The target was a DUF402 domain-containing protein from Corynebacterium, and the sequence shown may cover only one domain.

Target sequence: MSTSPATSASTAAAPALSPIHSSQDTHPPKVETFDLREMVNTDPKGFQRKVDEFRALTPSRLYMRRGMDHPKFGYLESFLLADEGLRISIYHFRPGVKVEHQRYVDIVSIDRTDPQCWRMTDLYLDILQAPTAPEAIAPLPVDAATQIRVEDVDELVAAHTQGLISDELTEFAIETTLTARAAIAAHGDNIDAWMQTLNLEATWADAVELSPAA

Starting minibinder, 94 residues: SKARLDRYMVRAFALVALMDPNSKRAARKRKKVYHRALAAKEIIGNPSQEFLDLLEALKKQVEKDEAKAAANPGDDKDDDKDDDKKDAKDDAKN

Predicted structure:
């Protein structure tokens, strides 16, 4: 009998580990736009979301707030920091929902060729400030304990391996994440405390009205 | 370009250490990074000692993650069906 092709790939240096699950390729970088003329945020799926307020803090820093129809979140606030490569957000959780994060930092590349319509490309990496309690149900006390986590390193690595993200953007994403994480640590692992050092000339809204879920 | 890949992976290992140590989702993602790092090692051919040391540390962490999962087999049912947190934060469409 002719010899079957060897399964030499099974000799990889990963003994006793369970098979890799969900090792599929990752998506291309997601893109959003923020149209200040029309007061619209076009999300990564292409849906146009009406914006309640844009505030151009500087030519490179923009605040946005709008409703969300998501089952978990009813409102969104974001600071877009184009020079820093960051979007810092609050996703306002609906009452009774488990709060997975209180502050969300996206690592991004922002194209302001049109200063009235920003194009933001998500570079996969995120930094979250999230409750440590196992059942952190909204609403949470203002002083709930939190921790800082970096997310989606696997997606960046996959995207780079697939050629979906340039070497330059890969290096930028990594450097930006490490720089931001170190800065957050220098301010007690508290994103709001770190943000005060950025001189944003604005702060989160005192209160928001959650939009209905779809 | 092989030296760049080595450097990027060393930096990615540093980022992996900043992932949630207690999450089953994070454990699954660490395993993904580990296997992609094995593929990167083959491409690099002659990796730096720093790469090799960090790859070994990640391997040991993945083995700990797997042992923890084996000790708690009922805990991972359906709790990670949504594997992409970025998709979870996208708006719903009616």
């Amino acid at each position: 009998m002719s010899t079957s092709p060897a399964t030499s790939a099974s000799t990889a240096a990963a003994p006793a580990l369970s098979p890799i699950h969900s090792s599929q390729d990752t998506h291309p970088p997601k893109v959003e736009t923020f149209d200040l003329r029309e007061m619209v945020n076009t999300d990564p799926k292409g849906f146009q979301r009406k914006v309640d307020e844009f505030r151009a803090l500087t030519p490179s820093r923009l605040y946005m707030r709008r409703g969300m129809d998501h089952p978990k979140f009813g409102y969104l606030e974001s600071f877009l920091l184009a020079d820093e490569g960051l979007r810092i957000s609050i996703y306002h959780f609906r009452p009774g929902v488990k709060v997975e994060h209180q502050r969300y930092v996206d690592i991004v590349s922002i194209d302001r060729t049109d200063p009235q319509c920003w194009r933001m490309t998500d570079l996969y990496l995120d930094i979250l400030q999230a409750p440590t309690a196992p059942e952190a149900i909204a609403p949470l006390p203002v002083d709930a304990a939190t921790q800082i986590r970096v997310e989606d390193v696997d997606e960046l690595v996959a995207a780079h391996t697939q050629g979906l993200i340039s070497d330059e953007l890969t290096e930028f994403a990594i450097e930006t994440t490490l720089t931001a994480r170190a800065a957050i640590a220098a301010h007690g692992d508290n994103i709001d405390a770190w943000m005060q050092t950025l001189n944003l000339e604005a702060t989160w809204a005192d209160a928001v009205e959650l939009s209905p879920a779809a | 370009s092989k030296a760049r890949l080595d450097r990027y992976m060393v930096r990615a290992f540093a980022l992996v250490a900043l992932m949630d140590p207690n999450s089953k989702r994070a454990a699954r993602k660490r395993k993904k990074v580990y296997h992609r790092a094995l593929a990167a090692k083959e491409i690099i051919g002659n990796p730096s000692q720093e790469f090799l040391d960090l790859l070994e540390a990640l391997k040991k962490q993945v083995e700990k993650d797997e042992a923890k999962a084996a000790a708690n087999p009922g805990d991972d049912k359906d709790d990670d069906k949504d594997d992409d947190k970025k998709d979870a934060k996208d708006d719903a469409k009616n």

The site centred on a hydrophobic patch of target residues L125, V153, I174, T177 and L178, bordered by acidic residues including D152, D154, D167 and E171. Binder helix 1 lay across the patch, helix 2 faced the area around target D154, and helix 4 and the tail reached toward target K30, R49 and Y104. All structures and binding effects described here were computed, and none was measured. Each round applied one or two swaps to the incumbent, the best binder so far.

## Round 1: A92H

A92H, in the binder's tail, was predicted to be neutral and was not kept. Both residues hydrogen-bonded to target D69 through their backbone, an interaction that probably depended little on the side chain.

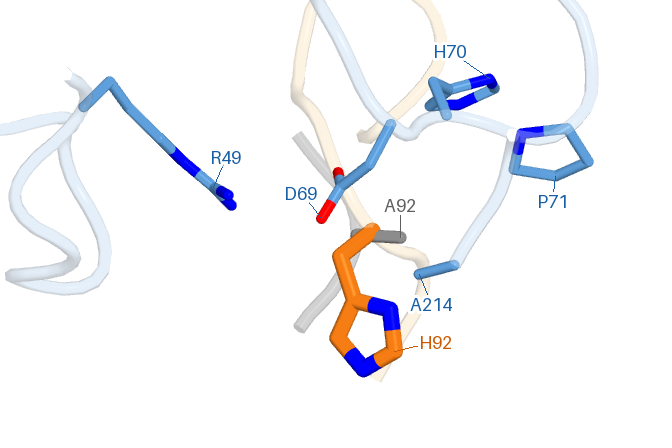
A92H near target R49, D69 and H70, with the old side chain gray, the new one orange and target residues blue. Here and below, any dashes link polar atoms that lie close in one sampled model; some don't hold up in repeat predictions, and the text doesn't count them.

## Round 2: R36Q

With R36Q in helix 2, the design was predicted to bind better and became the incumbent. Arginine had rested against target V157 and A158 and hydrogen-bonded to the Q24 backbone. Glutamine still engaged Q24 and V157, but also lay against D154 and bonded to its backbone. The shorter, uncharged amide may have fitted closer to this target helix.

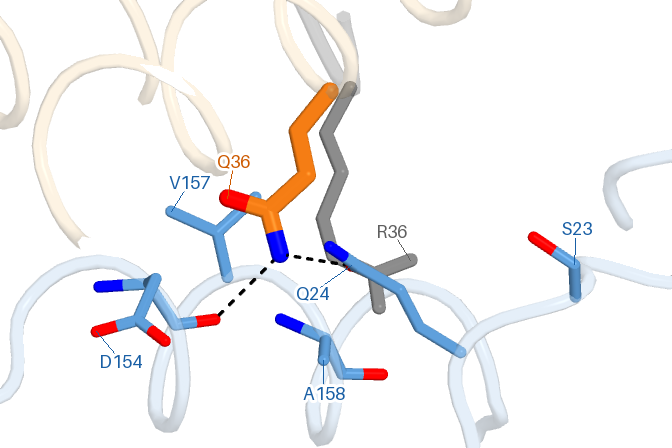
R36Q beside target Q24, D154, V157 and A158.

## Round 3: L15E/D83L

L15E/D83L, in helices 1 and 4, gave a large predicted loss and was rejected. Binder L15 had nestled among target L125, V150, V153, I174, T177 and L178, while binder D83 had no consistent partner. The variant could not be placed reliably on the target. Burying a charge in the hydrophobic patch was a plausible cause, although neither swap was tested alone.

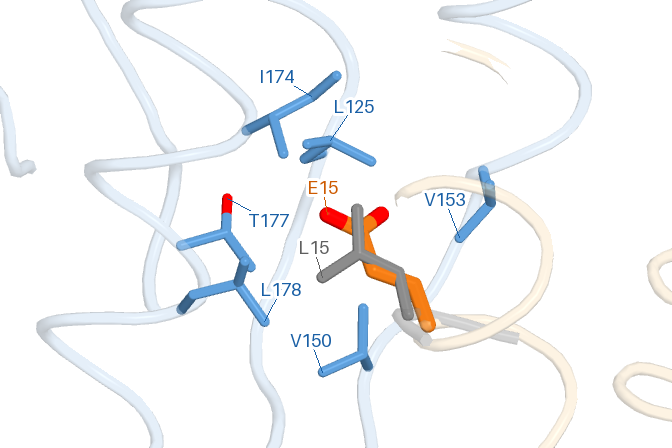
L15E, with the variant laid onto the earlier pose, among target L125, V153, I174 and L178.

## Round 4: R7I

The helix 1 variant R7I was predicted to bind far more weakly and was discarded. Arginine had formed a salt bridge with target E171, and no dependable binding position emerged with isoleucine. A nonpolar, β-branched residue may have suited both the acidic surface and its own helix poorly.

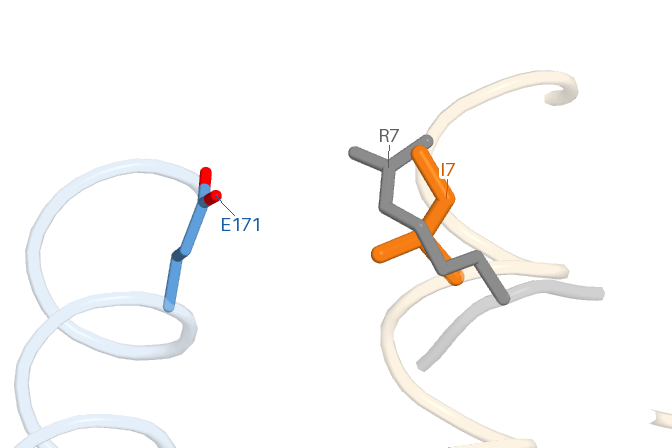
R7I next to target E171.

## Round 5: K32N/Q61R

K32N/Q61R produced a predicted gain, and both swaps were carried forward. In helix 2, lysine had simply touched target D154, whereas asparagine added hydrogen bonds to D154 and Q24. Binder position 61, in helix 3, had no persistent target contact before or after. The new bonds offered a possible explanation, but the paired change could not assign credit to either swap.

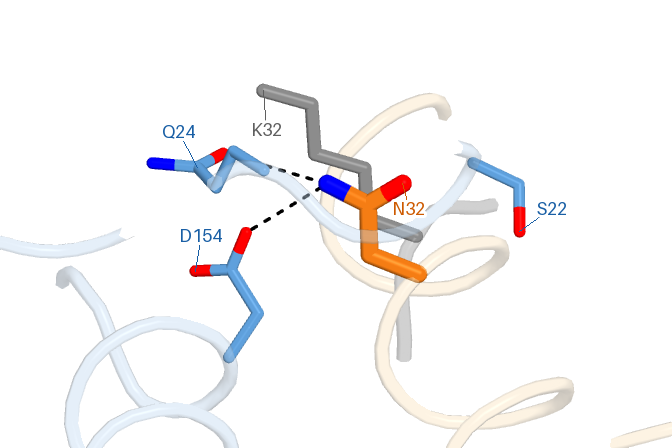
K32N with target S22, Q24 and D154.

## Round 6: Y8R

Y8R, in helix 1, left predicted binding about the same, so the incumbent stood. Tyrosine had leaned on target H160 and T170. Arginine retained those neighbours, hydrogen-bonded to H160 and formed salt bridges with D167 and E171. Losses nearby may have offset this, including the bridge from binder R7 to target E171 and the contact of binder R11 with target I174.

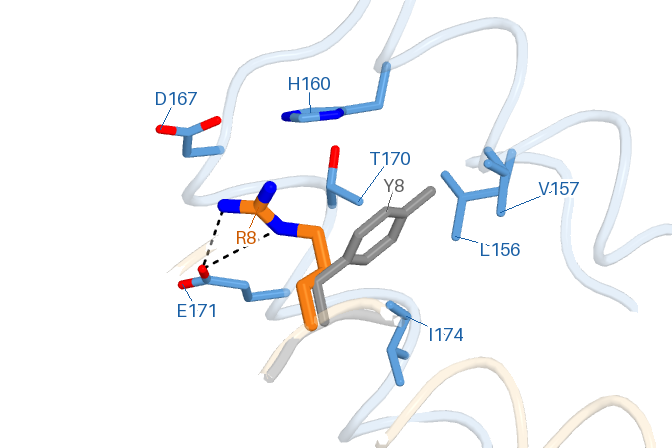
Y8R among target H160, D167, T170 and E171.

## Round 7: K93F

The tail swap K93F was predicted to be neutral and was set aside. Lysine had lain against target F47, while phenylalanine met target P71 instead, and binder D87 and A88 lost their bonds to target K30 and H70. The tail seemed to exchange one arrangement for a comparable one.

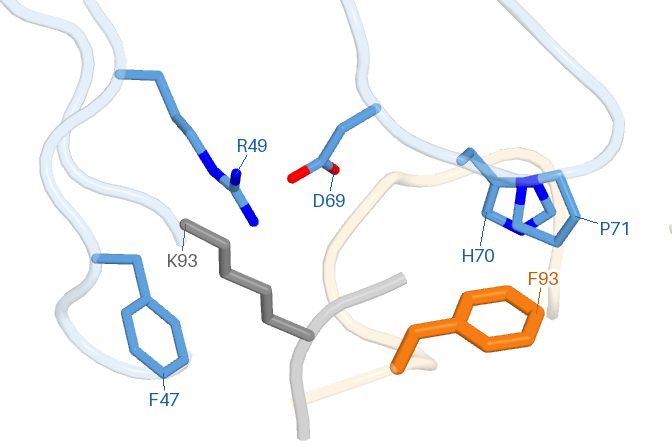
K93F near target F47, H70 and P71.

## Round 8: K89R

K89R, also in the tail, brought no clear predicted change and was not adopted. Lysine had contacted target Y91 and Y104 and paired with D106, D122 and D126. The binder shifted, leaving arginine against target R49 and bringing binder V62 onto target L17. The lysine's charge network therefore appeared replaceable.

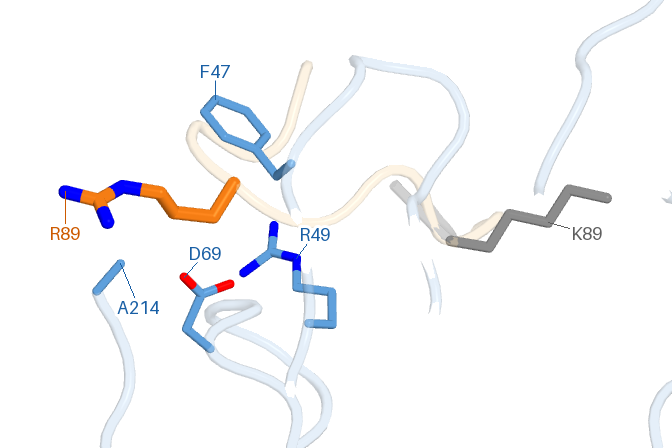
K89R, with the old binder laid onto the new pose, near target F47, R49 and D69.

## Round 9: M19I

M19I, in the loop after helix 1, was predicted to be strongly deleterious and was rejected. Methionine had only grazed target V150 and V153, and isoleucine brushed V150 alone. The neighbouring salt bridge from binder D20 to target R149 disappeared. Branching near the backbone may have disturbed the loop, since the light side-chain contacts hardly explained so large an effect.

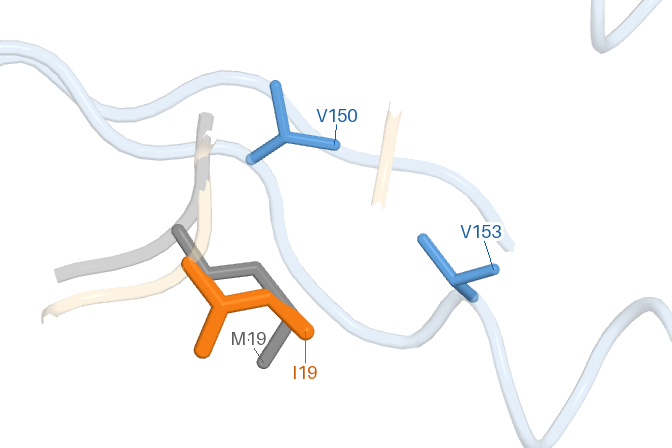
M19I beside target V150 and V153.

## Round 10: R11Y

The helix 1 variant R11Y was predicted to bind about as well as the incumbent, which was retained. Tyrosine kept arginine's contact with target I174 and reached L178, but gave up the salt bridge to E175. The pose also moved, with some contacts lost near the tail. Added hydrophobic contact may have balanced these losses.

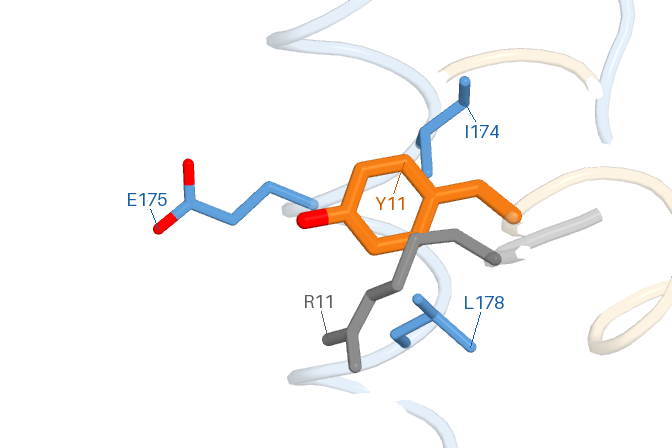
R11Y with target I174, E175 and L178.

## Round 11: K85R

K85R, in helix 4, was predicted to be neutral and was not kept. The lysine's salt bridge to target E151 gave way to one with E100, along with contact with Y104. Both side chains held a positive charge close to target R149, so any repulsion there probably persisted.

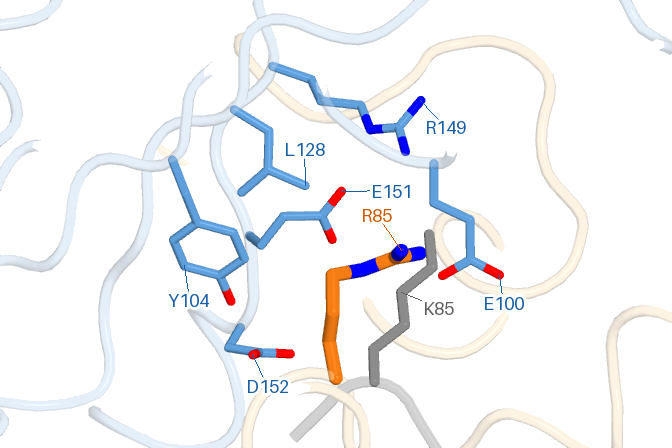
K85R among target E100, Y104, R149 and E151.

## Round 12: K29A

K29A, in helix 2, yielded neither a predicted gain nor a loss, and the incumbent remained. Alanine still touched target D154 but lacked the lysine's salt bridges to D152, D154 and E155. Surface charge pairs compete with water and may have contributed little, or new contacts, such as binder H35 with target I20, may have compensated.

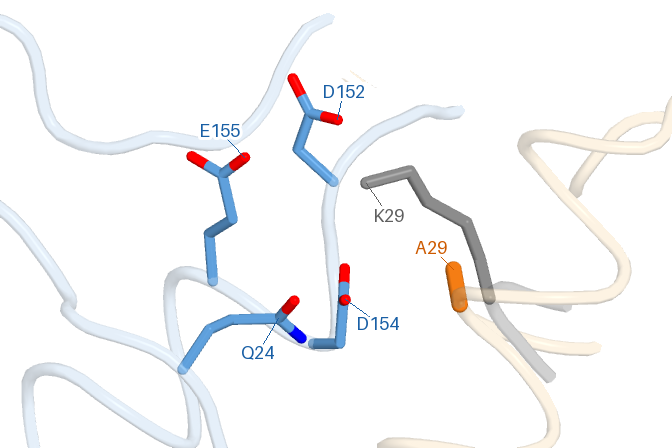
K29A facing target D152, D154 and E155.

## Round 13: K85S

With K85S in helix 4, predicted binding was essentially unchanged, and the swap was dropped. Serine made no lasting target contact, removing both the attraction to target E151 and the proximity to positively charged R149. Together with round 11, this suggested that the position made little net contribution.

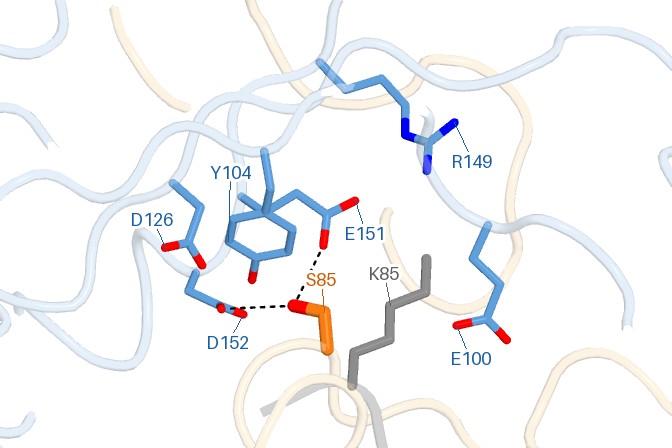
K85S near target E100, R149 and E151.

## Round 14: K93A

K93A, in the tail, was predicted to be neutral and was not retained. Alanine touched target F47 as lysine had, suggesting that a long, charged side chain was unnecessary. The bridge from binder R7 to target E171 also vanished, as in round 6, so its loss alone was unlikely to explain the R7I result.

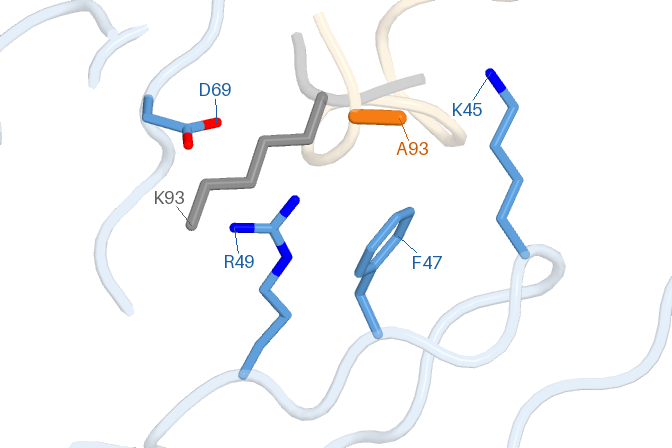
K93A near target K45, F47 and R49.

## Round 15: V16W

The helix 1 variant V16W was predicted to bind far worse and was discarded. Valine had sat against target V153, while tryptophan found no stable target contact. Its bulky ring system probably could not fit where the helix approached the hydrophobic patch.

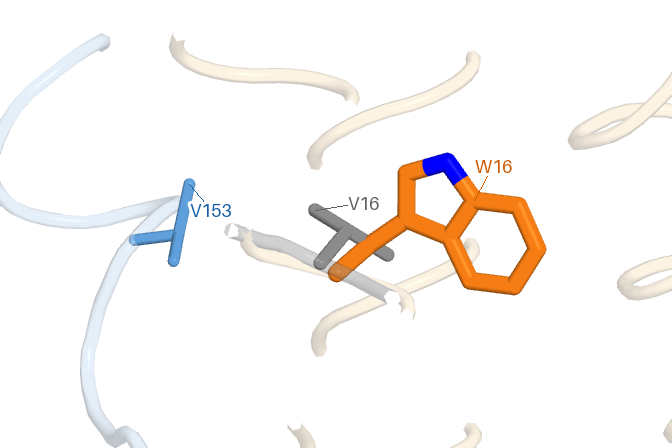
V16W beside target V153.

## Round 16: Y8M

With Y8M in helix 1, the design was predicted to bind more tightly and became the incumbent. Methionine preserved the contacts with target H160 and T170 and added D167 and E171. Binder A14 and M19 settled against target L178 and V153, respectively, although binder R11 left target I174. Since arginine here had been neutral, a flexible but uncharged side chain may have been what seated the helix better.

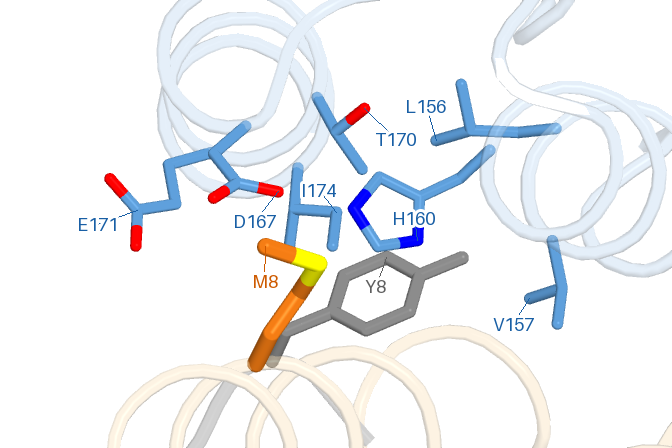
Y8M among target H160, D167, T170 and E171.

## Round 17: N32K

N32K, which restored the starting residue in helix 2, was predicted to be neutral, and asparagine stayed. Lysine kept contact with target D154 but lost the hydrogen bond. That bond thus seemed dispensable in this background, weakening the case that it had driven the predicted gain in round 5.

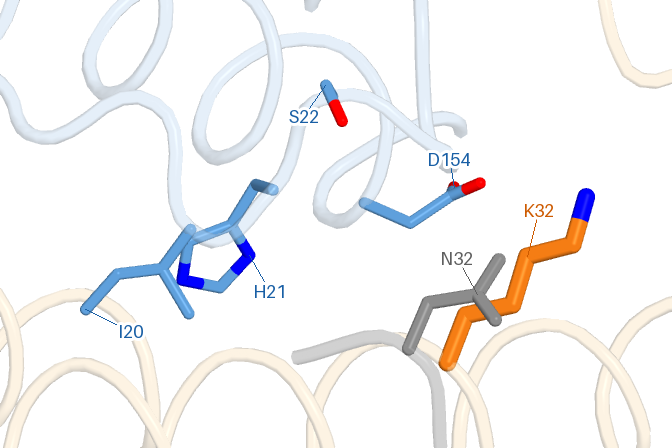
N32K near target I20, S22 and D154.

## Round 18: N32R

N32R made no appreciable difference to predicted binding and was not adopted. Arginine remained against target D154 and replaced the hydrogen bond with salt bridges to D154 and E155. As at binder position 29, charge pairing with this acidic stretch appeared to offer little net benefit.

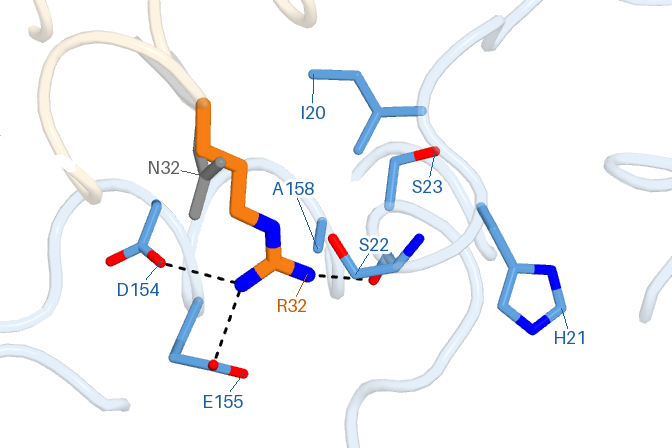
N32R near target S22, D154 and E155.

## The best design and the target's preferences

The best design in the series was the round 16 incumbent, carrying Y8M/K32N/R36Q/Q61R. It was predicted to bind far better than the start, and its interface was modelled with confidence.

Final sequence: SKARLDRMMVRAFALVALMDPNSKRAARKRKNVYHQALAAKEIIGNPSQEFLDLLEALKKRVEKDEAKAAANPGDDKDDDKDDDKKDAKDDAKN

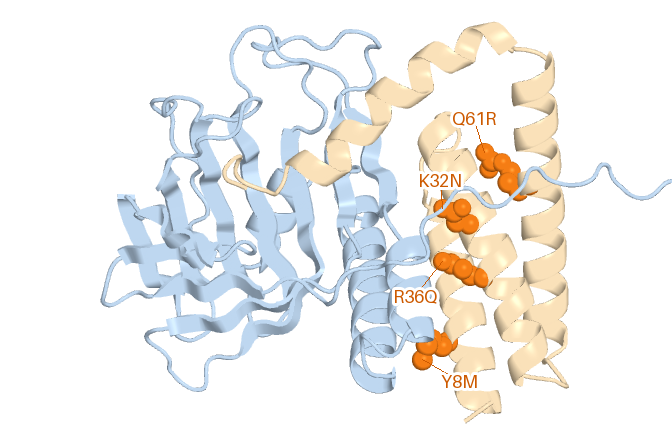
The final complex, with the target pale blue, the binder pale orange and side chains that differ from the start as orange spheres.

The predictions favored a hydrophobic face on binder helix 1, with L15 in the patch around target V153, I174 and L178, a compact valine at 16, and methionine at 19 in the adjoining loop. In the final model, binder L18 also made a backbone hydrogen bond to target V150, and binder D20 paired with target R149. At the acidic rim, close-fitting uncharged side chains were preferred: methionine at binder position 8, against target H160 and T170, and glutamine at 36, against target D154 and V157.

The predictions disfavored tryptophan at binder position 16, isoleucine in place of R7 or M19, and probably a negative charge at 15, which was tested only alongside D83L. Binder positions 11, 29, 32, 85, 89, 92 and 93 tolerated the swaps tried. Overall, the predictions favored a close fit around the hydrophobic patch over additional salt bridges at its edge.